# Mutations in a nanobody against translation initiation factor IF-1 2

Target, translation initiation factor IF-1 2: MAADDHIEMEGVVEEALPGTLFRVVLENGHEVLAHLCGKMRKFRIRVLPGDKVTVHISPYDLTKGRIARRTTTPSGGPRPARSGNRR

Starting nanobody: EVQLVESGGRLVRTGGSLRLSCAASGLTSDRYSISWFRQAPGKEREVVADITNRNGKTWHADFVKGRFTISRDNAKNTVYLQMNSLKPEDTAVYYCARIDLRRTTGTTHWGQGTQVTVSS

Modelled complex:
């Protein structure tokens, strides 16, 4: 059984960035840029600043990570009220 | 420009100890970490340990845990890797790396490497 060669860590999303990227502060204080894994994108799982996430990090390139799942943290970040945009 | 200079690599006997140094200059942001990586012959370069700039938290790969310790001297802008209980499989070129996080990009700046050789 070949497993992905990755480091798994818990982190908190600090910032949502363009292109479905997120800056995540890991439990050891390391910061990574992470994208949602394919499964989360396929099921349209939302991730907001303040959410706890599990991140897979390459041991070969620590600048990049993949958010594998959102862990049990209530989503308390800002949410727009129902939109009243009239154009 | 970011510059990283490793030093301290040499030949040591199995069971010996060695401390590597990484002097860092040209720092342009406060959101970075400093890591040690190593590349053994025929293998990919892989992380050994990491220390973050802002809070100094450390991380160590499982294969070195208990033997290697990353640390930092802020006054000297120098990061160290203390290597104890060395084994022949620790033989590699050790690289210091700065990992910068900018908004939509992340970059890694590499030092030149320092050779560590552990003899039987």
């Amino acid at each position: 059984m070949a497993a992905d060669d990755h480091i798994e860590m818990e982190g908190v999303v600090e910032e949502a960035l363009p292109g479905t990227l997120f800056r995540v502060v890991l439990e050891n204080g390391h910061e990574v840029l992470a994208h949602l894994c394919g499964k989360m994108r396929k099921f349209r799982i939302r991730v907001l600043p303040g959410d706890k996430v599990t991140v897979h990090i390459s041991p070969y390139d620590l600048t990049k990570g993949r958010i594998a799942r959102r862990t049990t943290t209530p989503s308390g970040g800002p949410r727009p009220a129902r939109s009243g945009n009239r154009r | 420009e970011v510059q990283l200079v490793e030093s301290g690599g040499r030949l040591v006997r199995t069971g010996g100890s060695l401390r590597l140094s990484c002097a860092a200059s040209g720092l342009t942001s406060d959101r970075y970490s400093i890591s040690w990586f190593r590349q053994a012959p025929g293998k990919e370069r892989e992380v050994v340990a990491d220390i973050t700039n802002r809070n100094g938290k450390t991380w160590h790969a499982d294969f070195v845990k208990g033997r290697f310790t990353i640390s930092r001297d802020n006054a000297k802008n120098t990061v160290y890797l203390q290597m104890n209980s060395l084994k022949p499989e620790d033989t590699a070129v050790y690289y210091c790396a700065r990992i910068d996080l900018r908004r939509t990009t992340g970059t890694t700046h590499w030092g030149q490497g320092t050779q560590v050789t552990v003899s039987s």

The site on the target includes a strand segment from Gly29 to Leu33, the preceding loop residue Asn28, further strand residues such as Ile7, Met9 and Arg23, and a loop from Pro59 to Thr63. The nanobody meets it with its framework and its three binding loops, CDR1 to CDR3. Every mutation is in the nanobody, and numbering runs sequentially along each chain, without an antibody scheme. The structures and binding effects described, however plausible, are computed predictions and not measurements.

1. How would you classify the effect of histidine in place of Thr52 on affinity: enhancing, neutral or detrimental? Result: Detrimental, as predicted against the starting design. Thr52 in CDR2 rests against target Gly29 and His30, whereas the histidine design has no reliable pose. The ring may be too bulky so close to the target strand.

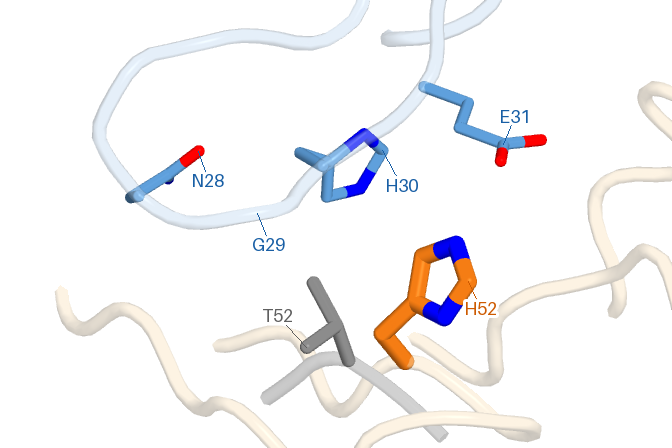
Histidine (orange) in place of Thr52 (gray), with target Asn28, Gly29, His30 and Glu31 (blue). Each close-up shows one of several predicted models, with close polar atoms joined by dashes; the description keeps to bonds found in a majority of the models.

2. Do serines in place of Thr52 and Arg102 make this nanobody a better binder? Result: Yes, in the prediction, and this design becomes the current lead. Ser52 stays against target Gly29 and trades the His30 contact for a hydrogen bond to the Gly29 backbone. In CDR3, Arg102 only grazes target Leu33, and Ser102 makes no lasting contact. Nanobody Arg54 also gains a salt bridge to target Glu14. The added polar contacts may help, but neither mutation can be credited alone.

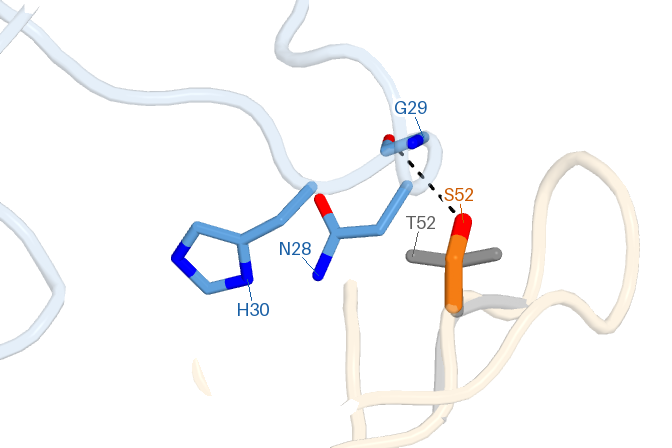
Serine in place of Thr52, with target Asn28, Gly29 and His30, the earlier nanobody overlaid on the new pose.

3. Should glutamate in place of Ser33, with serine in place of Thr104, go into affinity maturation? Result: No; the pair is predicted to undermine binding severely. Ser33 in CDR1 hydrogen-bonds to target His30, and Thr104 in CDR3 brushes target Leu21 and Leu33. The variant cannot be placed with confidence. A long, charged glutamate may not fit where serine does, though its effect is not isolated.

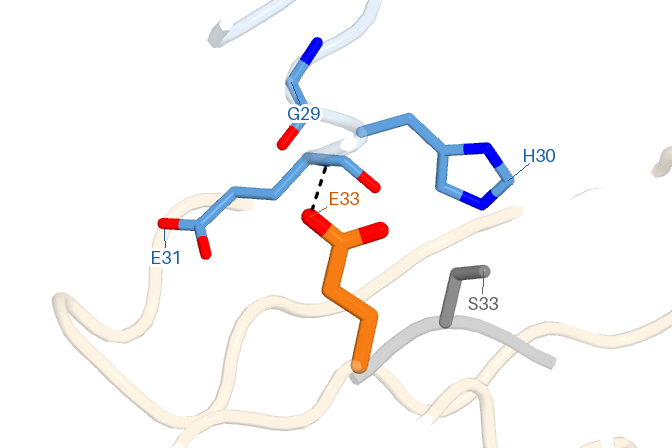
Glutamate in place of Ser33, with target Gly29, His30 and Glu31.

4. How does a design with asparagine in place of Ser52 and histidine in place of Lys57 fare against the current lead? Result: Its predicted binding is far worse. In the lead, these CDR2 residues touch target Gly29 and Asn28 respectively; with the mutations, no dependable pose emerges. Crowding at position 52 would agree with design 1, but His57 could also be responsible.

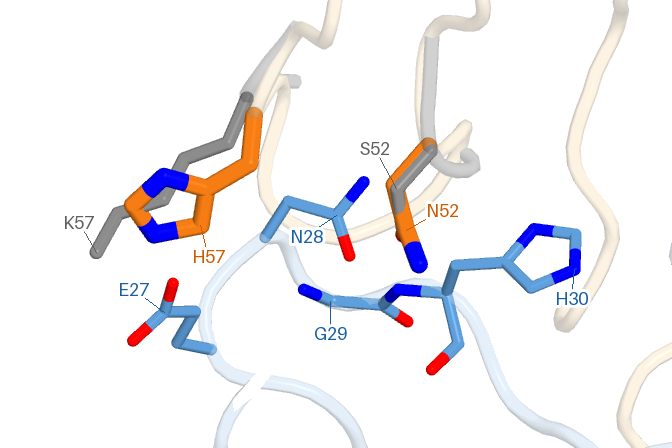
Asparagine and histidine in place of Ser52 and Lys57, overlaid on the earlier pose, with target Glu27 to His30.

5. In what direction, if any, would tyrosine in place of Thr107 move binding? Result: Sharply downward, the prediction says. Thr107 in CDR3 just reaches target Thr63, and the tyrosine design finds no convincing placement. There may be too little room for an aromatic ring.

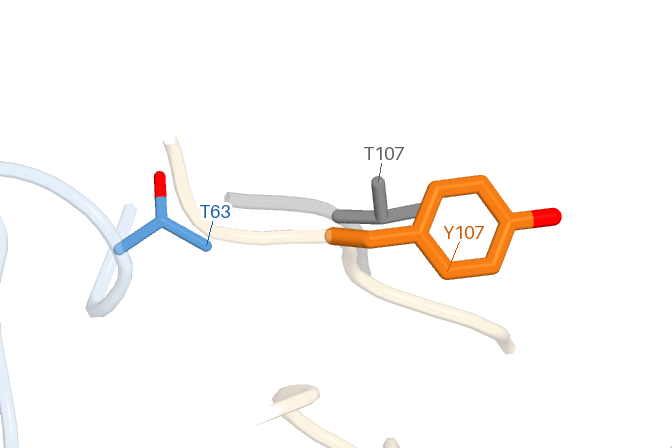
Tyrosine in place of Thr107, overlaid on the earlier pose, with target Thr63.

6. Is leucine in place of Arg103 enhancing, neutral or detrimental for affinity? Result: Detrimental, as modelled. Arg103 in CDR3 forms a salt bridge with target Glu15, while leucine only skims target Leu17 and Leu33. Such light hydrophobic contact probably cannot repay the lost charge pair.

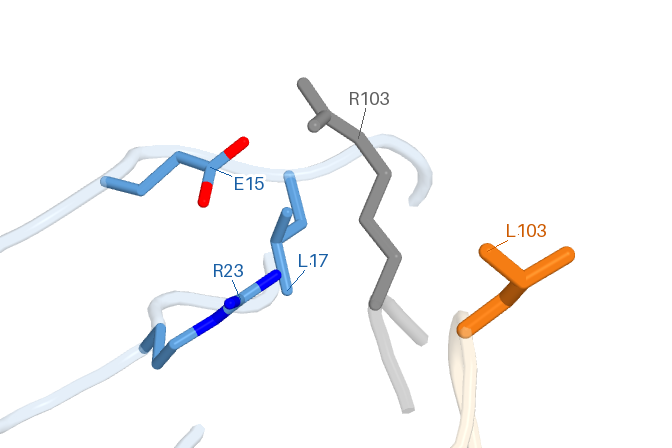
Leucine in place of Arg103, with target Glu15, Leu17 and Arg23.

7. Does serine in place of Thr107 make a better binder? Result: No, a worse one is predicted. Both residues touch target Thr63 only lightly, so the contacts do not explain the loss. Since a larger and a smaller replacement both fare worse, threonine's branched shape may help support CDR3.

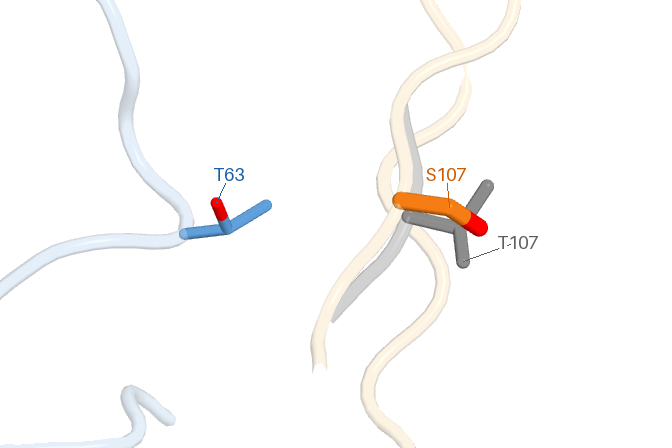
Serine in place of Thr107, with target Thr63.

8. Should isoleucine in place of Leu101 go into affinity maturation? Result: Optional; predicted binding is about the same, and the lead keeps leucine. Both isomers lie against target Glu31, Val32 and Leu33 from CDR3. Isoleucine adds target Arg23 and Thr63, but nanobody Arg31 loses its packing against target Glu31, so the changes may cancel.

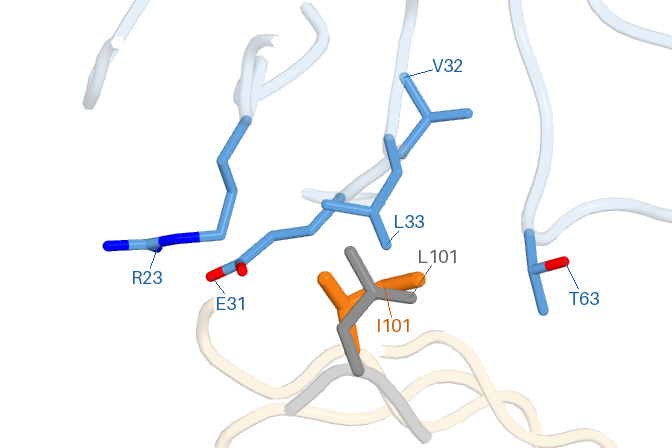
Isoleucine in place of Leu101, with target Arg23, Glu31, Val32, Leu33 and Thr63.

9. How does isoleucine in place of Arg54, with glutamate in place of Arg103, compare with the current lead? Result: It fares far worse in modelled binding. Arg54 in CDR2 forms salt bridges with target Glu14 and Glu31 and touches Val25, while nanobody Arg103 pairs with target Glu15. The variant has no trustworthy pose. Removing both positive charges and adding a negative one probably suits these acidic residues poorly.

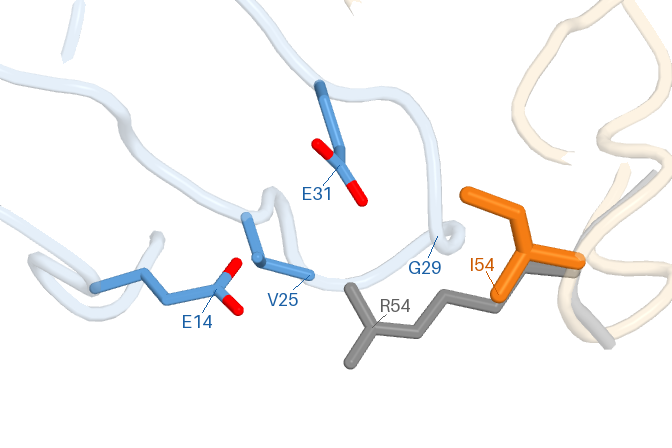
Isoleucine in place of Arg54, overlaid on the earlier pose, with target Glu14, Val25, Gly29 and Glu31.

10. Which way, if any, would lysine in place of Arg54 and serine in place of Arg103 move binding? Result: Downward, by prediction. Lys54 keeps the charge but holds no stable target contact, and the salt bridges of both arginines disappear. Nanobody Ser103 and Leu101 gain backbone hydrogen bonds to target Arg23, which apparently do not compensate.

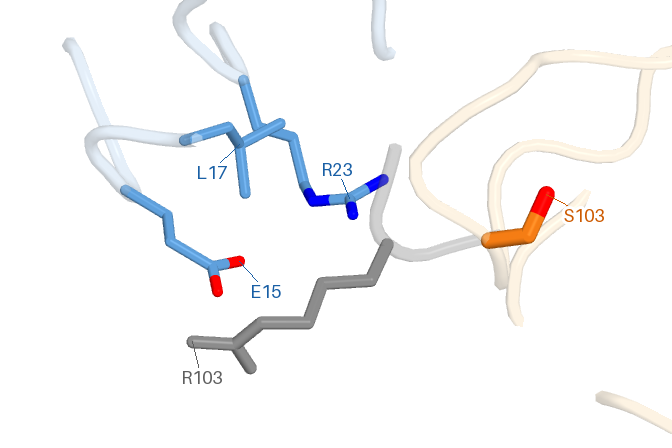
Serine in place of Arg103, with target Glu15, Leu17 and Arg23.

11. How would you classify glutamine in place of Asp50 with valine in place of Leu101: enhancing, neutral or detrimental? Result: Detrimental to computed affinity. Position 50 in CDR2 switches its hydrogen bond from target His30 to Asn28. Val101 keeps leucine's contacts and adds target Thr63. Elsewhere, nanobody Ser52 loses its hydrogen bond to target Gly29, and nanobody Arg54 its bridge to target Glu14, suggesting that the pair unsettles CDR2.

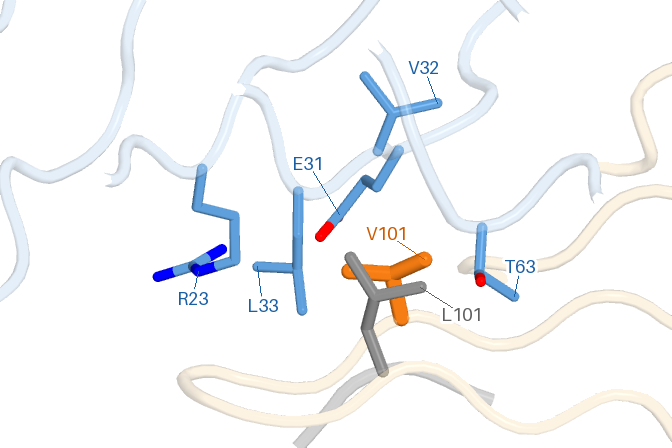
Valine in place of Leu101, with target Arg23, Glu31, Val32, Leu33 and Thr63.

12. Does tryptophan in place of Asp50 make a better binder? Result: Yes, it is predicted to, and this design becomes the current lead. Aspartate touches and hydrogen-bonds to target His30. Tryptophan gives up that bond but spreads across target Ile7, Met9, Asn28, His30 and Leu62. Its broad ring probably covers a largely hydrophobic patch that aspartate cannot fill.

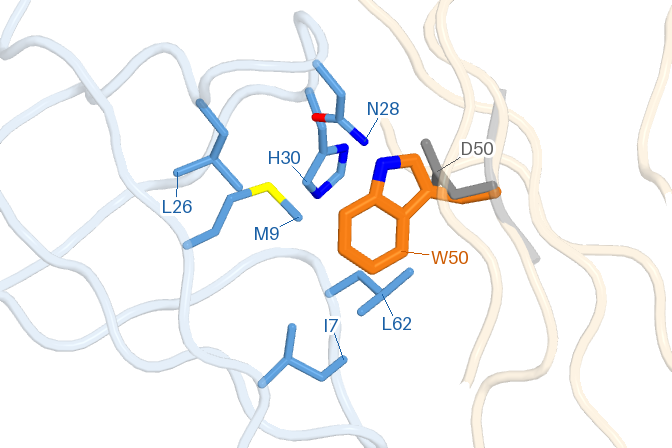
Tryptophan in place of Asp50, with target Ile7, Met9, Leu26, Asn28, His30 and Leu62.

13. Should threonine in place of Ser52 and isoleucine in place of Leu101 go into affinity maturation? Result: Yes; together they boost predicted binding, and both join the current lead. Thr52 still touches target Gly29, but its hydrogen bond goes to the backbone of target Asn28. Ile101 adds target Thr63, while nanobody Arg54 loses its bridge to target Glu31. Isoleucine alone is neutral in design 8, and Ser52 belongs to a favorable pair in design 2, so the benefit may depend on context, including Trp50.

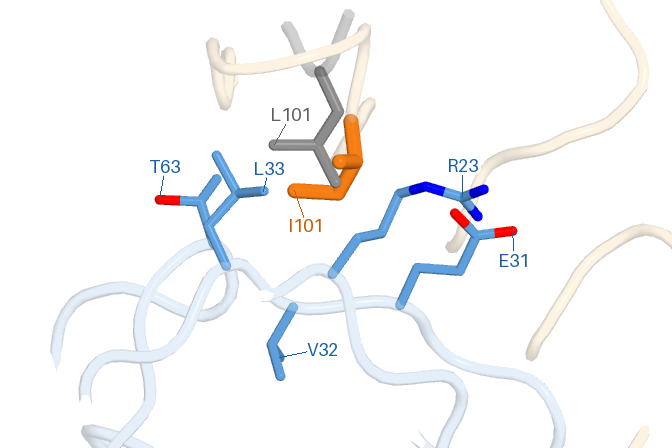
Isoleucine in place of Leu101, with target Arg23, Glu31, Val32, Leu33 and Thr63.

14. How does glutamine in place of Lys57, with alanine in place of Gly106, fare against the current lead? Result: It is expected to bind less well. Gln57 keeps the contact with target Asn28, and Ala106 in CDR3 sits more firmly than glycine against target Leu33 and Thr63. Nanobody Thr52 gains target His30, but nanobody Ile101 loses target Thr63. Alanine may displace Ile101, though the contacts give no clear cause.

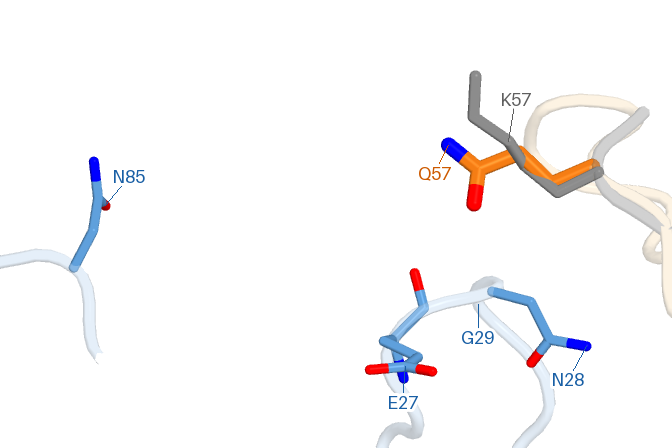
Glutamine in place of Lys57, with target Glu27, Asn28, Gly29 and Asn85.

15. In what direction, if any, would aspartate in place of Trp50 move binding? Result: Steeply downward in the model. The ring's broad packing gives way to a hydrogen bond with target His30. Nanobody Thr52 also gains contact with that histidine but loses its bond to the target Asn28 backbone. This reversal of design 12 supports the value of covering the hydrophobic patch.

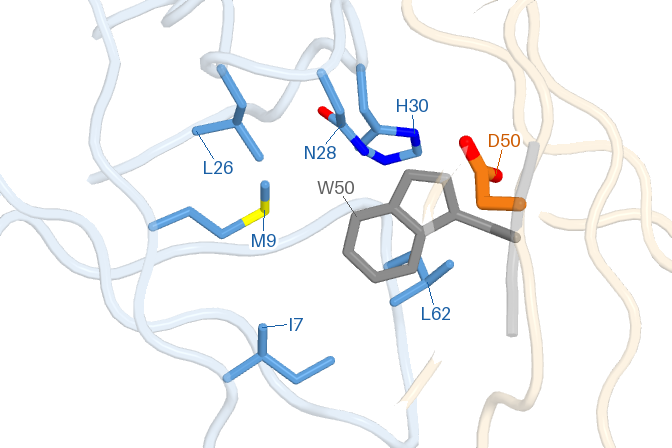
Aspartate in place of Trp50, with target Ile7, Met9, Leu26, Asn28, His30 and Leu62.

16. Is tryptophan in place of Ser35, with asparagine in place of Trp50, enhancing, neutral or detrimental? Result: Strongly detrimental to predicted affinity. Ser35 in CDR1 lightly touches target Leu62, part of the patch under nanobody Trp50. The variant yields no credible pose. A ring at position 35 apparently cannot stand in for one at 50, and may itself cause crowding.

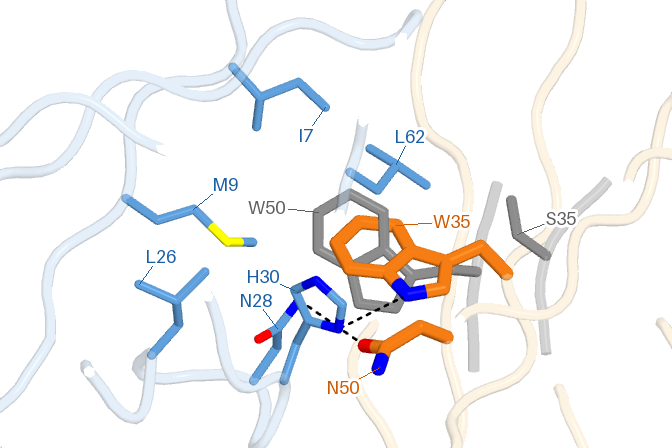
Tryptophan and asparagine in place of Ser35 and Trp50, with target Ile7, Met9, Leu26, Asn28, His30 and Leu62.

17. Does glutamine in place of Thr105 make a better binder? Result: No, predicted binding is much the same, and the lead keeps threonine. Either CDR3 residue merely brushes target Leu33, so this side chain probably contributes little.

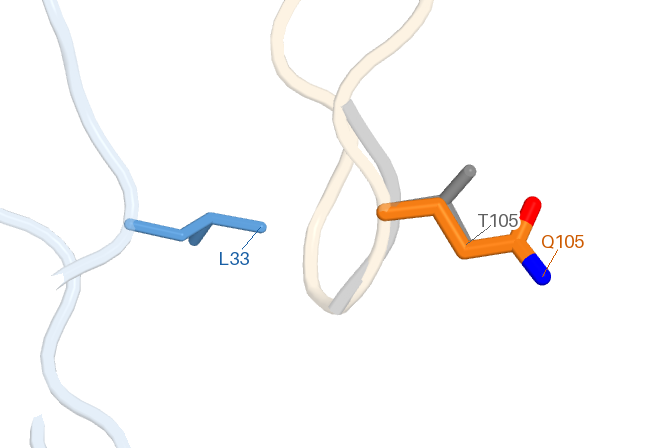
Glutamine in place of Thr105, with target Leu33.

18. Should serine in place of Asn55 go into affinity maturation? Result: Optional; modelled binding seems unaffected, and the lead keeps asparagine. Both CDR2 residues hydrogen-bond to the backbone of target Asn28, so either small polar residue appears to serve.

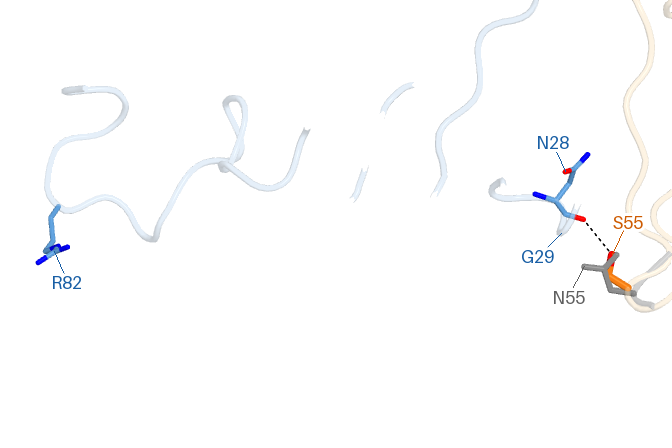
Serine in place of Asn55, with target Asn28, Gly29 and Arg82.

The best overall is design 13, which is predicted to bind far better than the start, with a confidently modelled interface. It carries tryptophan in place of Asp50, isoleucine in place of Leu101 and serine in place of Arg102, with threonine back at position 52.

Final nanobody: EVQLVESGGRLVRTGGSLRLSCAASGLTSDRYSISWFRQAPGKEREVVAWITNRNGKTWHADFVKGRFTISRDNAKNTVYLQMNSLKPEDTAVYYCARIDISRTTGTTHWGQGTQVTVSS

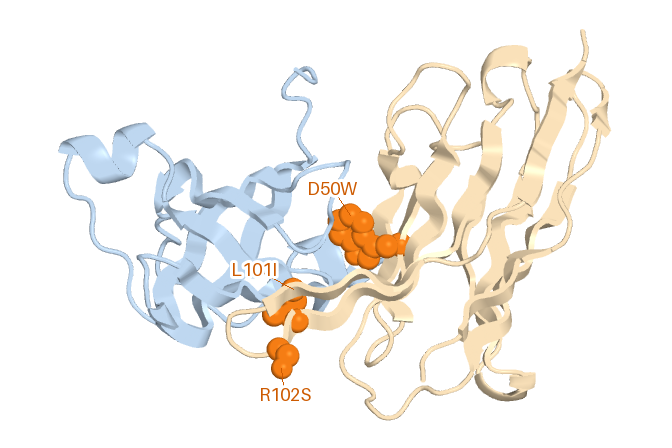
The whole final complex, with the target pale blue, the nanobody pale orange and side chains that differ from the start as orange spheres.

Against this target, the predictions most clearly favor a large aromatic side chain, tryptophan, at nanobody position 50, covering target Ile7, Met9, His30 and Leu62. Nearby they favor compact polar residues: nanobody Ser33 bonding to target His30, and threonine at 52 and asparagine or serine at 55 bonding to the target backbone. In CDR3, Ile99 and isoleucine or leucine at 101 supply aliphatic packing along target His30 to Leu33. Framework residues Phe37, Glu44, Glu46 and Val47 hold the target loop around Tyr60, although no mutation tests them.

The predictions also favor keeping nanobody Thr107, Arg103 and, less certainly, Arg54 and Lys57, which change only in paired mutations. The arginines form salt bridges in earlier leads, but these are not among the final design's contacts. The changes to avoid, as modelled, are smaller polar residues at 50, bulkier ones at 52 and loss of the arginines near the target's glutamates; glutamate at 33 and tryptophan at 35 are suspect only from paired mutations.